Editing a minibinder against FAM72

The target is Protein FAM72B/FAM72A from Mytilus.

Target sequence: MESDDTFKKQTEIGPQYSNEPVFTLQCNQCESTVCRRGMSAVLLANAEVQLFSTDCPEICDVATTTNLFLAENCDCWLVNMACINCGNCLGYNVRVPCRDCLSSSNNGHLWMFYVGAVSSYERLNYKGEEVLLWGNLNEDEKKYEQFLKDQDICCR

Starting binder sequence: MSVEELLEILKEVLKRQGSATLFIDGMTLEEFKELVEELRESEDLKDYEIYTDDSNAENKFYRIIIEN

Predicted starting complex, target first:
């Protein structure tokens, strides 16, 4: 039995990804922000397929289908992901990964946006001063939440 | 999708690889526990051990591992 500790470690990005830029993603049809935690990625099964991956999309701005379907490039079972505002197909979410995907060294992200479905922008830190990197993302979000509390105690 | 349809997918995955990992988001902890109980009661999975991880339930994110 293999222990699967990757789930508990999703709150920390692997050190090889710490210098990757964080992207904001917007639906290319309606411009709704659908993700603020994007990472440029390629499909594990075919590195020529470019995607954006994330650990957490903007949950209130995306919807998934309930029916699983088999991926074209591996034995993973997926659900479709769509923009809530306009219905545009944005990508997919991995529900049942295949053994190869589970055993491979990767960033651990389960949400994928098609590069052609979104517009992407490098995200700046909460001060707006520099490009935000994945190694600093969780700390930057904590500082932003504290910044909001200091200015508006009703905004929670 | 029904639990019956999910079970058919899990059976195929288990036949192919001997184990399955299922990620779930968006359900309450109570709904997750009901799903797990339904899976544990299934004749289709009676020969497998089912492990669950609800440590991220605050974000409604769960994992189920099924193996021999």
């Amino acid at each position: 039995m293999e222990s699967d500790d990757t789930f508990k470690k999703q709150t920390e990005i692997g050190p090889q990804y710490s210098n990757e830029p964080v992207f904001t993603l917007q639906c290319n049809q309606c411009e709704s922000t659908v993700c603020r935690r994007g990472m440029s990625a390629v499909l594990l099964a075919n590195a020529e397929v470019q995607l954006f991956s994330t650990d957490c999309p903007e949950i209130c701005d995306v919807a998934t289908t309930t029916n699983l379907f088999l991926a074209e490039n591996c034995d993973c079972w997926l659900v479709n992901m769509a923009c809530i505002n306009c219905g545009n197909c944005l990508g997919y979410n991995v529900r049942v990964p295949c053994r190869d995907c589970l055993s491979s060294s990767n960033n651990g992200h389960l949400w994928m946006f098609y590069v052609g479905a979104v517009s992407s922008y490098e995200r700046l830190n909460y001060k707006g001063e520099e490009v935000l990197l994945w190694g600093n993302l969780n700390e930057d979000e904590k500082k932003y939440e504290q910044f909001l509390k200091d200015q508006d105690i009703c905004c929670r | 999708m029904s639990v019956e349809e999910l079970l058919e997918i899990l059976k195929e995955v288990l036949k192919r690889q001997g184990s399955a990992t299922l990620f779930i988001d968006g359900m309450t902890l109570e709904e997750f526990k009901e799903l797990v109980e339904e899976l544990r009661e299934s004749e289709d999975l009676k020969d497998y051990e089912i492990y669950t991880d609800d440590s991220n339930a605050e974000n409604k994110f769960y994992r189920i591992i099924i193996e021999n």

All structures and effects on binding described here are computed, and only experiments could confirm them.

The first candidate, D53W + I65K, has reduced predicted binding compared with the starting design. The binder's Asp53 lies against target Phe7, whereas the bulkier tryptophan meets target Asp4 instead, and binder Arg63 also loses Phe7. Position 65 makes no lasting contact with either side chain. Poorer coverage of the Phe7 ring may be the cost, and the starting sequence remains the working design.

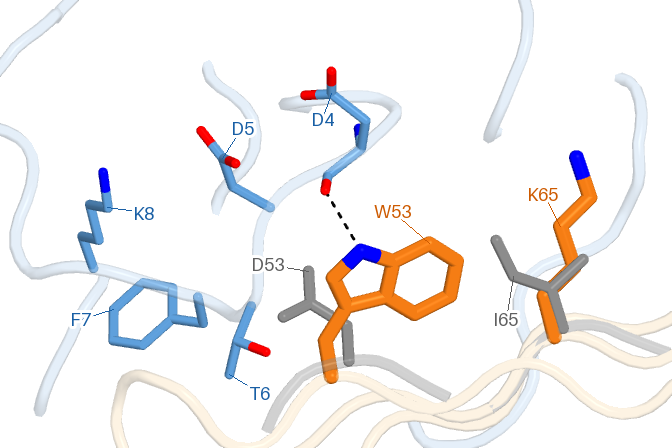
D53W + I65K near target Asp4 and Phe7, with old side chains in gray, new ones in orange and target residues in blue. Throughout, dashed lines are the polar contacts of just the one model drawn; the description keeps to bonds found in a majority of the models.

Q17H + E67R greatly reduces predicted binding. Gln17, in the binder's first helix, hydrogen-bonds to target Arg99 through its own backbone and also bonds to the arginine's backbone. Histidine keeps only the former link, and binder Met1, Val13 and Leu22 lose contacts too. Position 67 stays clear of the target, although its charge reversal could contribute.

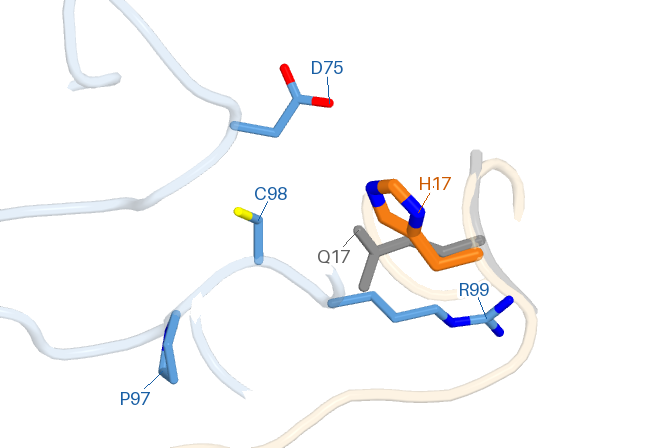
Q17H beside target Pro97, Cys98 and Arg99.

With V13I + Q17I, predicted binding again falls sharply, and the model cannot place the binder reliably. In the working design, Val13 rests on target Val96 and Gln17 bonds to target Arg99. Isoleucine adds bulk at the first site and removes a polar side chain at the second, either of which might unseat the helix.

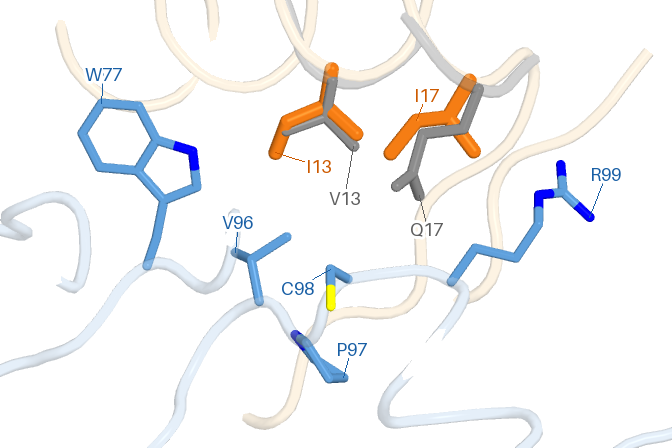
V13I + Q17I laid onto the earlier design's pose, near target Val96 and Arg99.

Predicted binding is reduced by L22V + Y62K. Leu22, on the binder's first strand, lies along target Arg95, while the shorter valine meets target Val96. Lysine gives up Tyr62's faint contact with target Phe7. The binder shifts position and its Val13 leaves Val96, suggesting that the pair disturbs how helix and strand sit together.

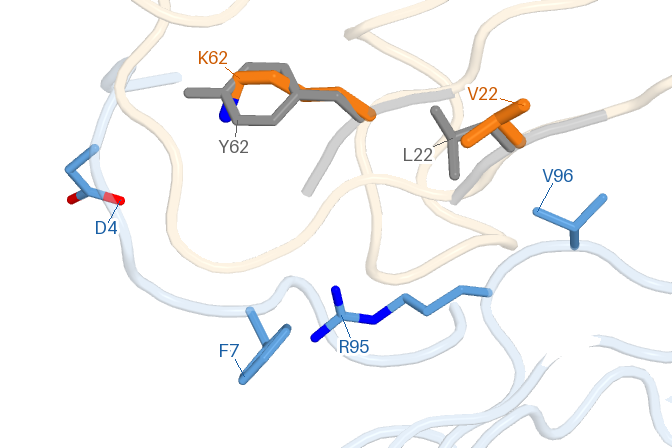
L22V + Y62K with target Phe7, Arg95 and Val96.

I9A + D25H brings a large reduction in predicted binding. Ile9, in the binder's first helix, spans target Leu68 and Trp77, but alanine reaches only the tryptophan. On the first strand, histidine keeps Asp25's contact with target Trp111 and loses its salt bridge to target Arg95. Binder Glu12 gains a contact with Trp77, while Met1 and Arg16 lose contacts. Either edit could be responsible.

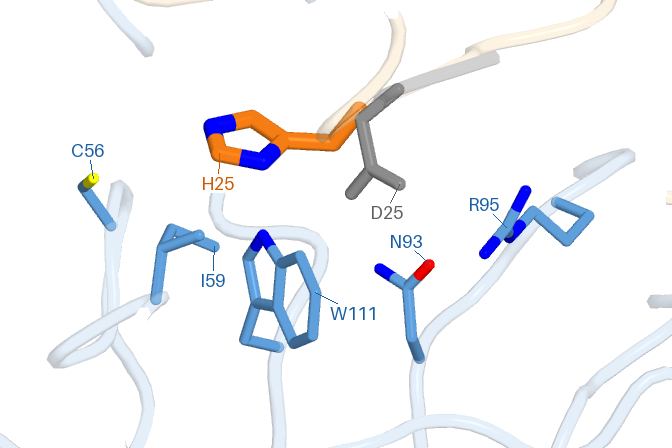
D25H beside target Asn93, Arg95 and Trp111.

S19D + Y51I leaves predicted binding essentially unchanged. The binder's Ser19 only grazes target Arg99, and aspartate forms a salt bridge with it. Position 51 is out of steady contact before and after. An exposed ion pair may repay little more than the cost of displacing water, and the edits are not kept.

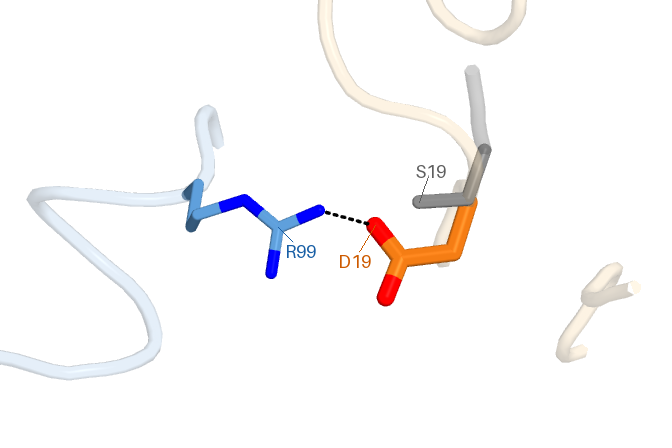
S19D beside target Arg99.

For R16M + Y51S, predicted binding is reduced. The binder's helical Arg16 lies against target Asp75 and forms a salt bridge with it, while uncharged methionine scarcely reaches it. Neither side chain at position 51 engages the target, so the lost arginine is the likelier cause.

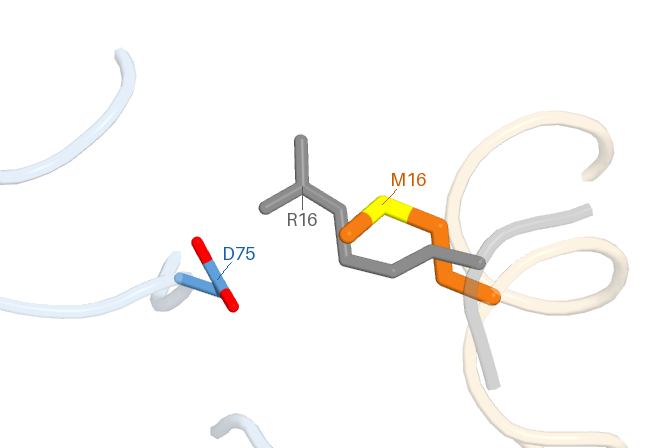
R16M beside target Asp75.

Q17D + I65V improves predicted binding and becomes the working design. Asp17 stays against target Arg99 and keeps the hydrogen bond from its own backbone, though the bond to the arginine's backbone is absent here. On the binder's third strand, Val65 reaches target Phe7, where Ile65 made no steady contact. Binder Arg16 trades its salt bridge for a hydrogen bond to the backbone of target Asp75. A negative charge near Arg99 and added nonpolar packing are both plausible benefits, but their shares cannot be separated.

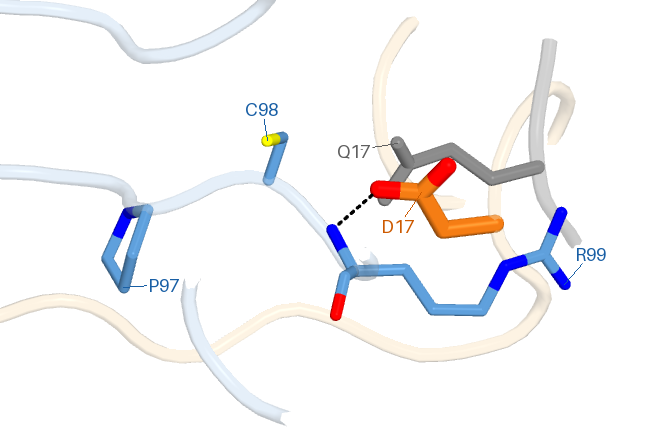
Q17D beside target Pro97, Cys98 and Arg99.

The single edit F23E greatly reduces predicted binding. Phe23, on the binder's first strand, pairs backbone to backbone with target Arg95 and rests against that residue, Pro97 and Leu110. Glutamate preserves the pairing and even adds a hydrogen bond, but loses Pro97. This largely nonpolar patch appears to suit a ring much better than a carboxylate, which is costly to take out of water.

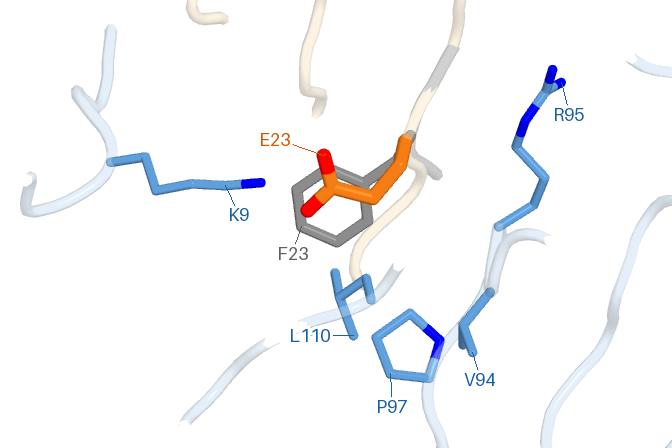
F23E among target Arg95, Pro97 and Leu110.

Predicted binding drops steeply with I9W + T21G, and no dependable model of the complex emerges. Tryptophan may be too large for the place binder Ile9 fills against target Leu68 and Trp77. Binder Thr21 only brushes the target around Pro97, but a flexible glycine there could loosen the strand that carries Phe23.

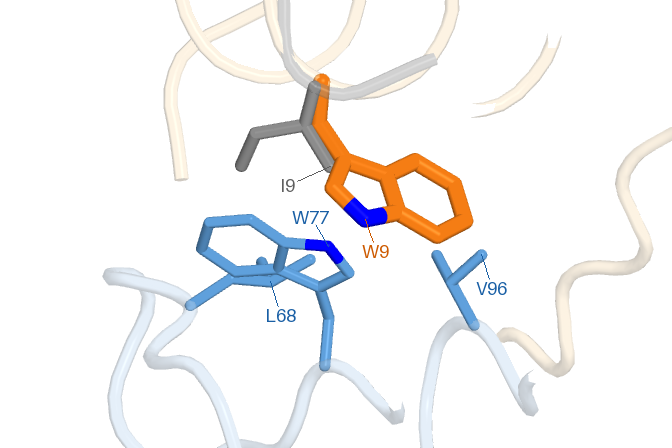
I9W laid onto the earlier design's pose, near target Leu68, Trp77 and Val96.

D17N + R63Q also reduces predicted binding by a wide margin. Asparagine keeps Asp17's contacts with target Arg99 but lacks its charge. On the third strand, glutamine still touches target Phe7 but loses Arg63's hydrogen bond to that residue's backbone. Binder Arg16 loses its bond to the backbone of target Asp75 as well. These polar losses may add up, though neither edit can be singled out.

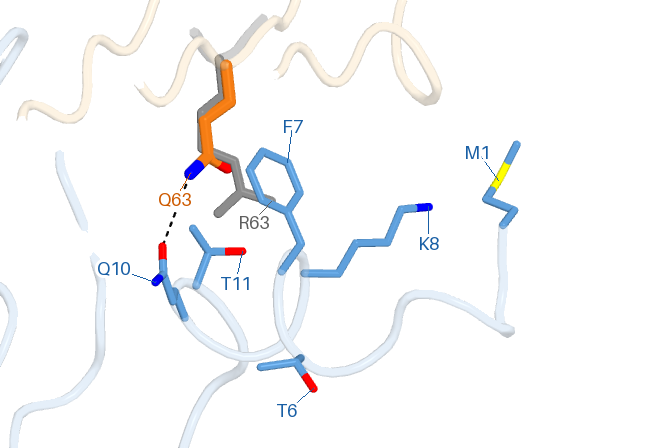
R63Q near target Thr6, Phe7 and Gln10.

R16E + V65L leaves predicted binding much reduced. Glutamate loses Arg16's contacts with target Asp75, as might be expected when like charges face each other, and binder Val13 leaves target Val96. Leucine keeps Val65's contact with target Phe7 and adds target Ser3, so suspicion falls mainly on the charge reversal.

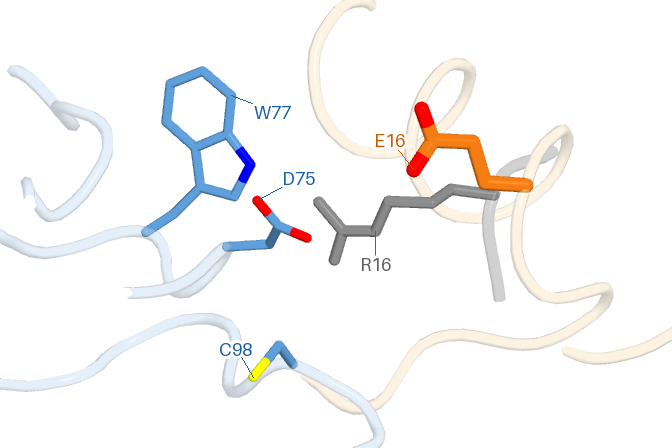
R16E near target Asp75 and Trp77.

With I9M + L22E, the reduction in predicted binding is large and the binder's placement is uncertain. Flexible methionine may fit target Leu68 and Trp77 less well than branched Ile9. Glutamate might seem a natural partner for target Arg95, but it removes the nonpolar Leu22 that lies along that residue. Without reliable contacts, both explanations are tentative.

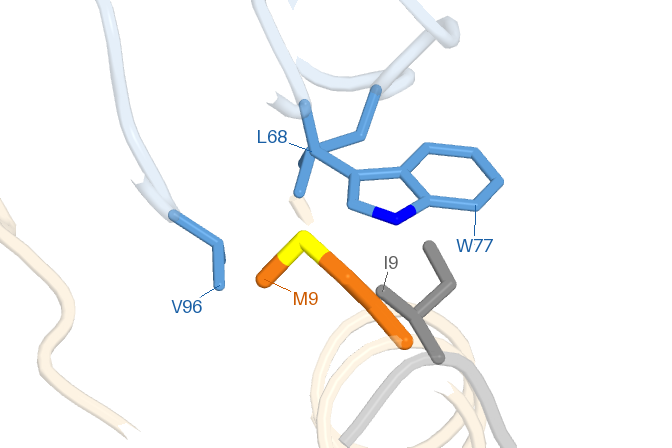
I9M laid onto the earlier design's pose, near target Leu68, Trp77 and Val96.

R16Y alone reduces predicted binding. Tyrosine replaces neither Arg16's packing against target Asp75 nor its hydrogen bond to that backbone. Binder Val13 loses target Val96, although Thr21 gains target Pro97. Together with the methionine and glutamate candidates, this suggests that the site needs arginine's long reach and hydrogen-bonding, positively charged tip.

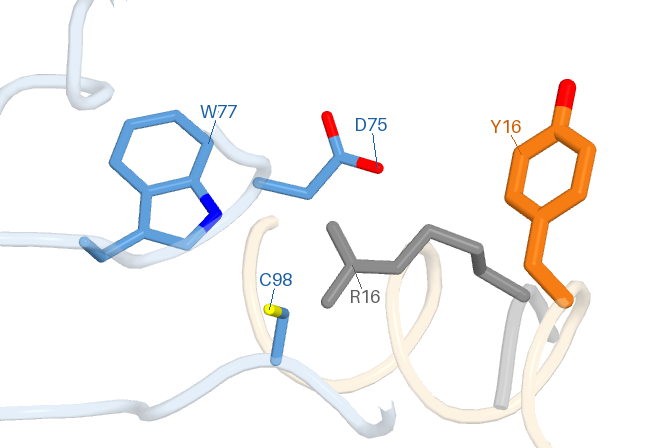
R16Y near target Asp75 and Trp77.

Predicted binding is strongly reduced by D17N + L22A. Asn17 again keeps the contacts with target Arg99, while alanine barely reaches the Arg95 that Leu22 lies against. Binder Val13 loses target Val96, Asp25 loses target Trp111, and Arg16 reverts from its backbone bond to a salt bridge with target Asp75. New contacts from binder Glu5 and Thr21 do not compensate. Both Asn17 candidates fare poorly, but each carries another edit.

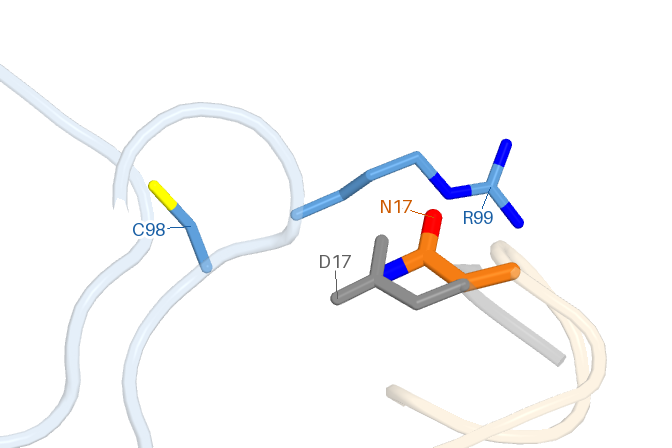
D17N beside target Cys98 and Arg99.

D25Y improves predicted binding and joins the working design. The binder gives up Asp25's salt bridge to target Arg95, and the tyrosine lies against target Asn93, Arg95 and Trp111. A broad aromatic ring can pack with both arginine and tryptophan, which seems to be worth more than the ion pair. The smaller histidine tried earlier reached only Trp111, and came with I9A.

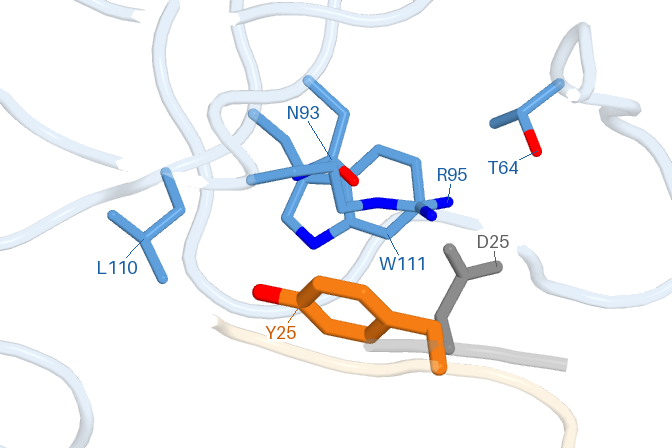
D25Y among target Asn93, Arg95 and Trp111.

D17Q + F61E makes no appreciable difference to predicted binding and is not kept. Glutamine holds the same hydrogen bonds to target Arg99 that Asp17 makes in the current working design, and adds contact with target Cys98. On the third strand, Phe61 touches target Phe7 and Leu110, whereas glutamate only skims Phe7. The Phe61 ring may be dispensable, or the two edits may offset each other.

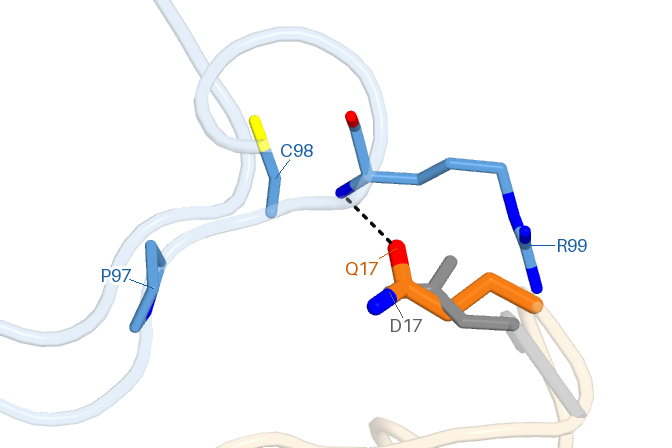
D17Q beside target Pro97, Cys98 and Arg99.

With F61E + R63M, predicted binding is improved, and both edits are carried forward. Glu61 keeps Phe61's contact with target Phe7 but loses Leu110. Where Arg63 touches only Phe7, methionine lies against target Asp5, Thr6, Phe7 and Gln10. Binder Tyr25 gains Phe7 and loses Asn93, while Asp53 gains target Thr6 and Leu22 gains Arg95. A flexible, uncharged side chain at position 63 may let this end of the target settle closer, although R63M is never tested alone.

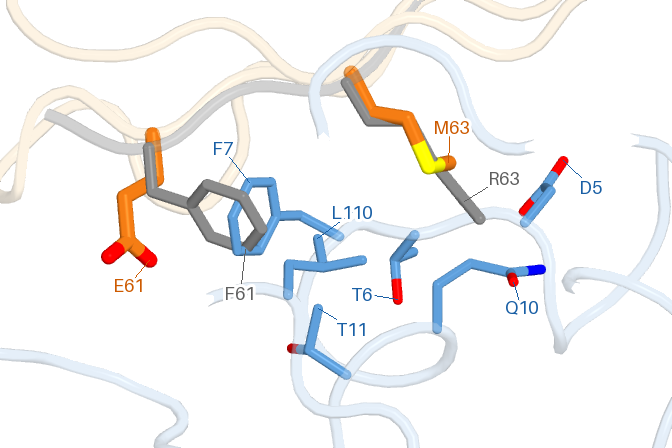
F61E + R63M near target Asp5, Thr6, Phe7, Gln10 and Leu110.

This candidate is the best overall. It carries Q17D + D25Y + F61E + R63M + I65V, and its predicted binding is greatly improved over the start, with a confidently modelled interface.

Final binder sequence: MSVEELLEILKEVLKRDGSATLFIYGMTLEEFKELVEELRESEDLKDYEIYTDDSNAENKEYMIVIEN

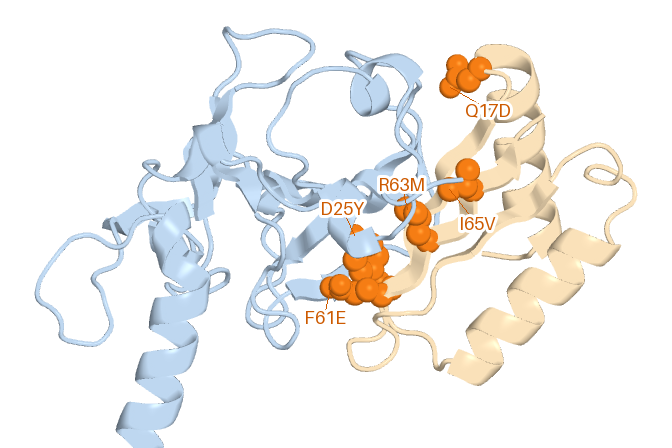
The whole final complex, with the target in pale blue, the binder in pale orange and side chains that differ from the start as orange spheres.

The predictions favor a binder whose first strand pairs with the backbone of target Arg95 and covers the surrounding surface with sizeable, uncharged side chains. The clearest evidence is for phenylalanine at binder position 23, against target Pro97 and Leu110, and tyrosine at 25, against Arg95 and Trp111. Leucine at 22 also appears worth keeping, although its replacements all come with other edits.

Along the binder's first helix, the predictions favor arginine at 16, facing target Asp75. Paired edits also support isoleucine at 9 against target Leu68 and Trp77, valine at 13 against Val96, and aspartate or glutamine at 17 beside Arg99. On the third strand, methionine at 63 is favored in combination with glutamate at 61, both touching target Phe7. Valine at 65 is retained without separate proof of its value, and in the final model it meets target Met1.

The changes to avoid are a carboxylate at binder position 23, loss of the arginine at 16 and, less certainly, reshaping position 9, shortening position 22, or placing histidine, isoleucine or asparagine at 17. Salt bridges alone are a poor guide to predicted binding on this target: a candidate that adds one to Arg99 gains nothing, while exchanging the one to Arg95 for aromatic packing helps.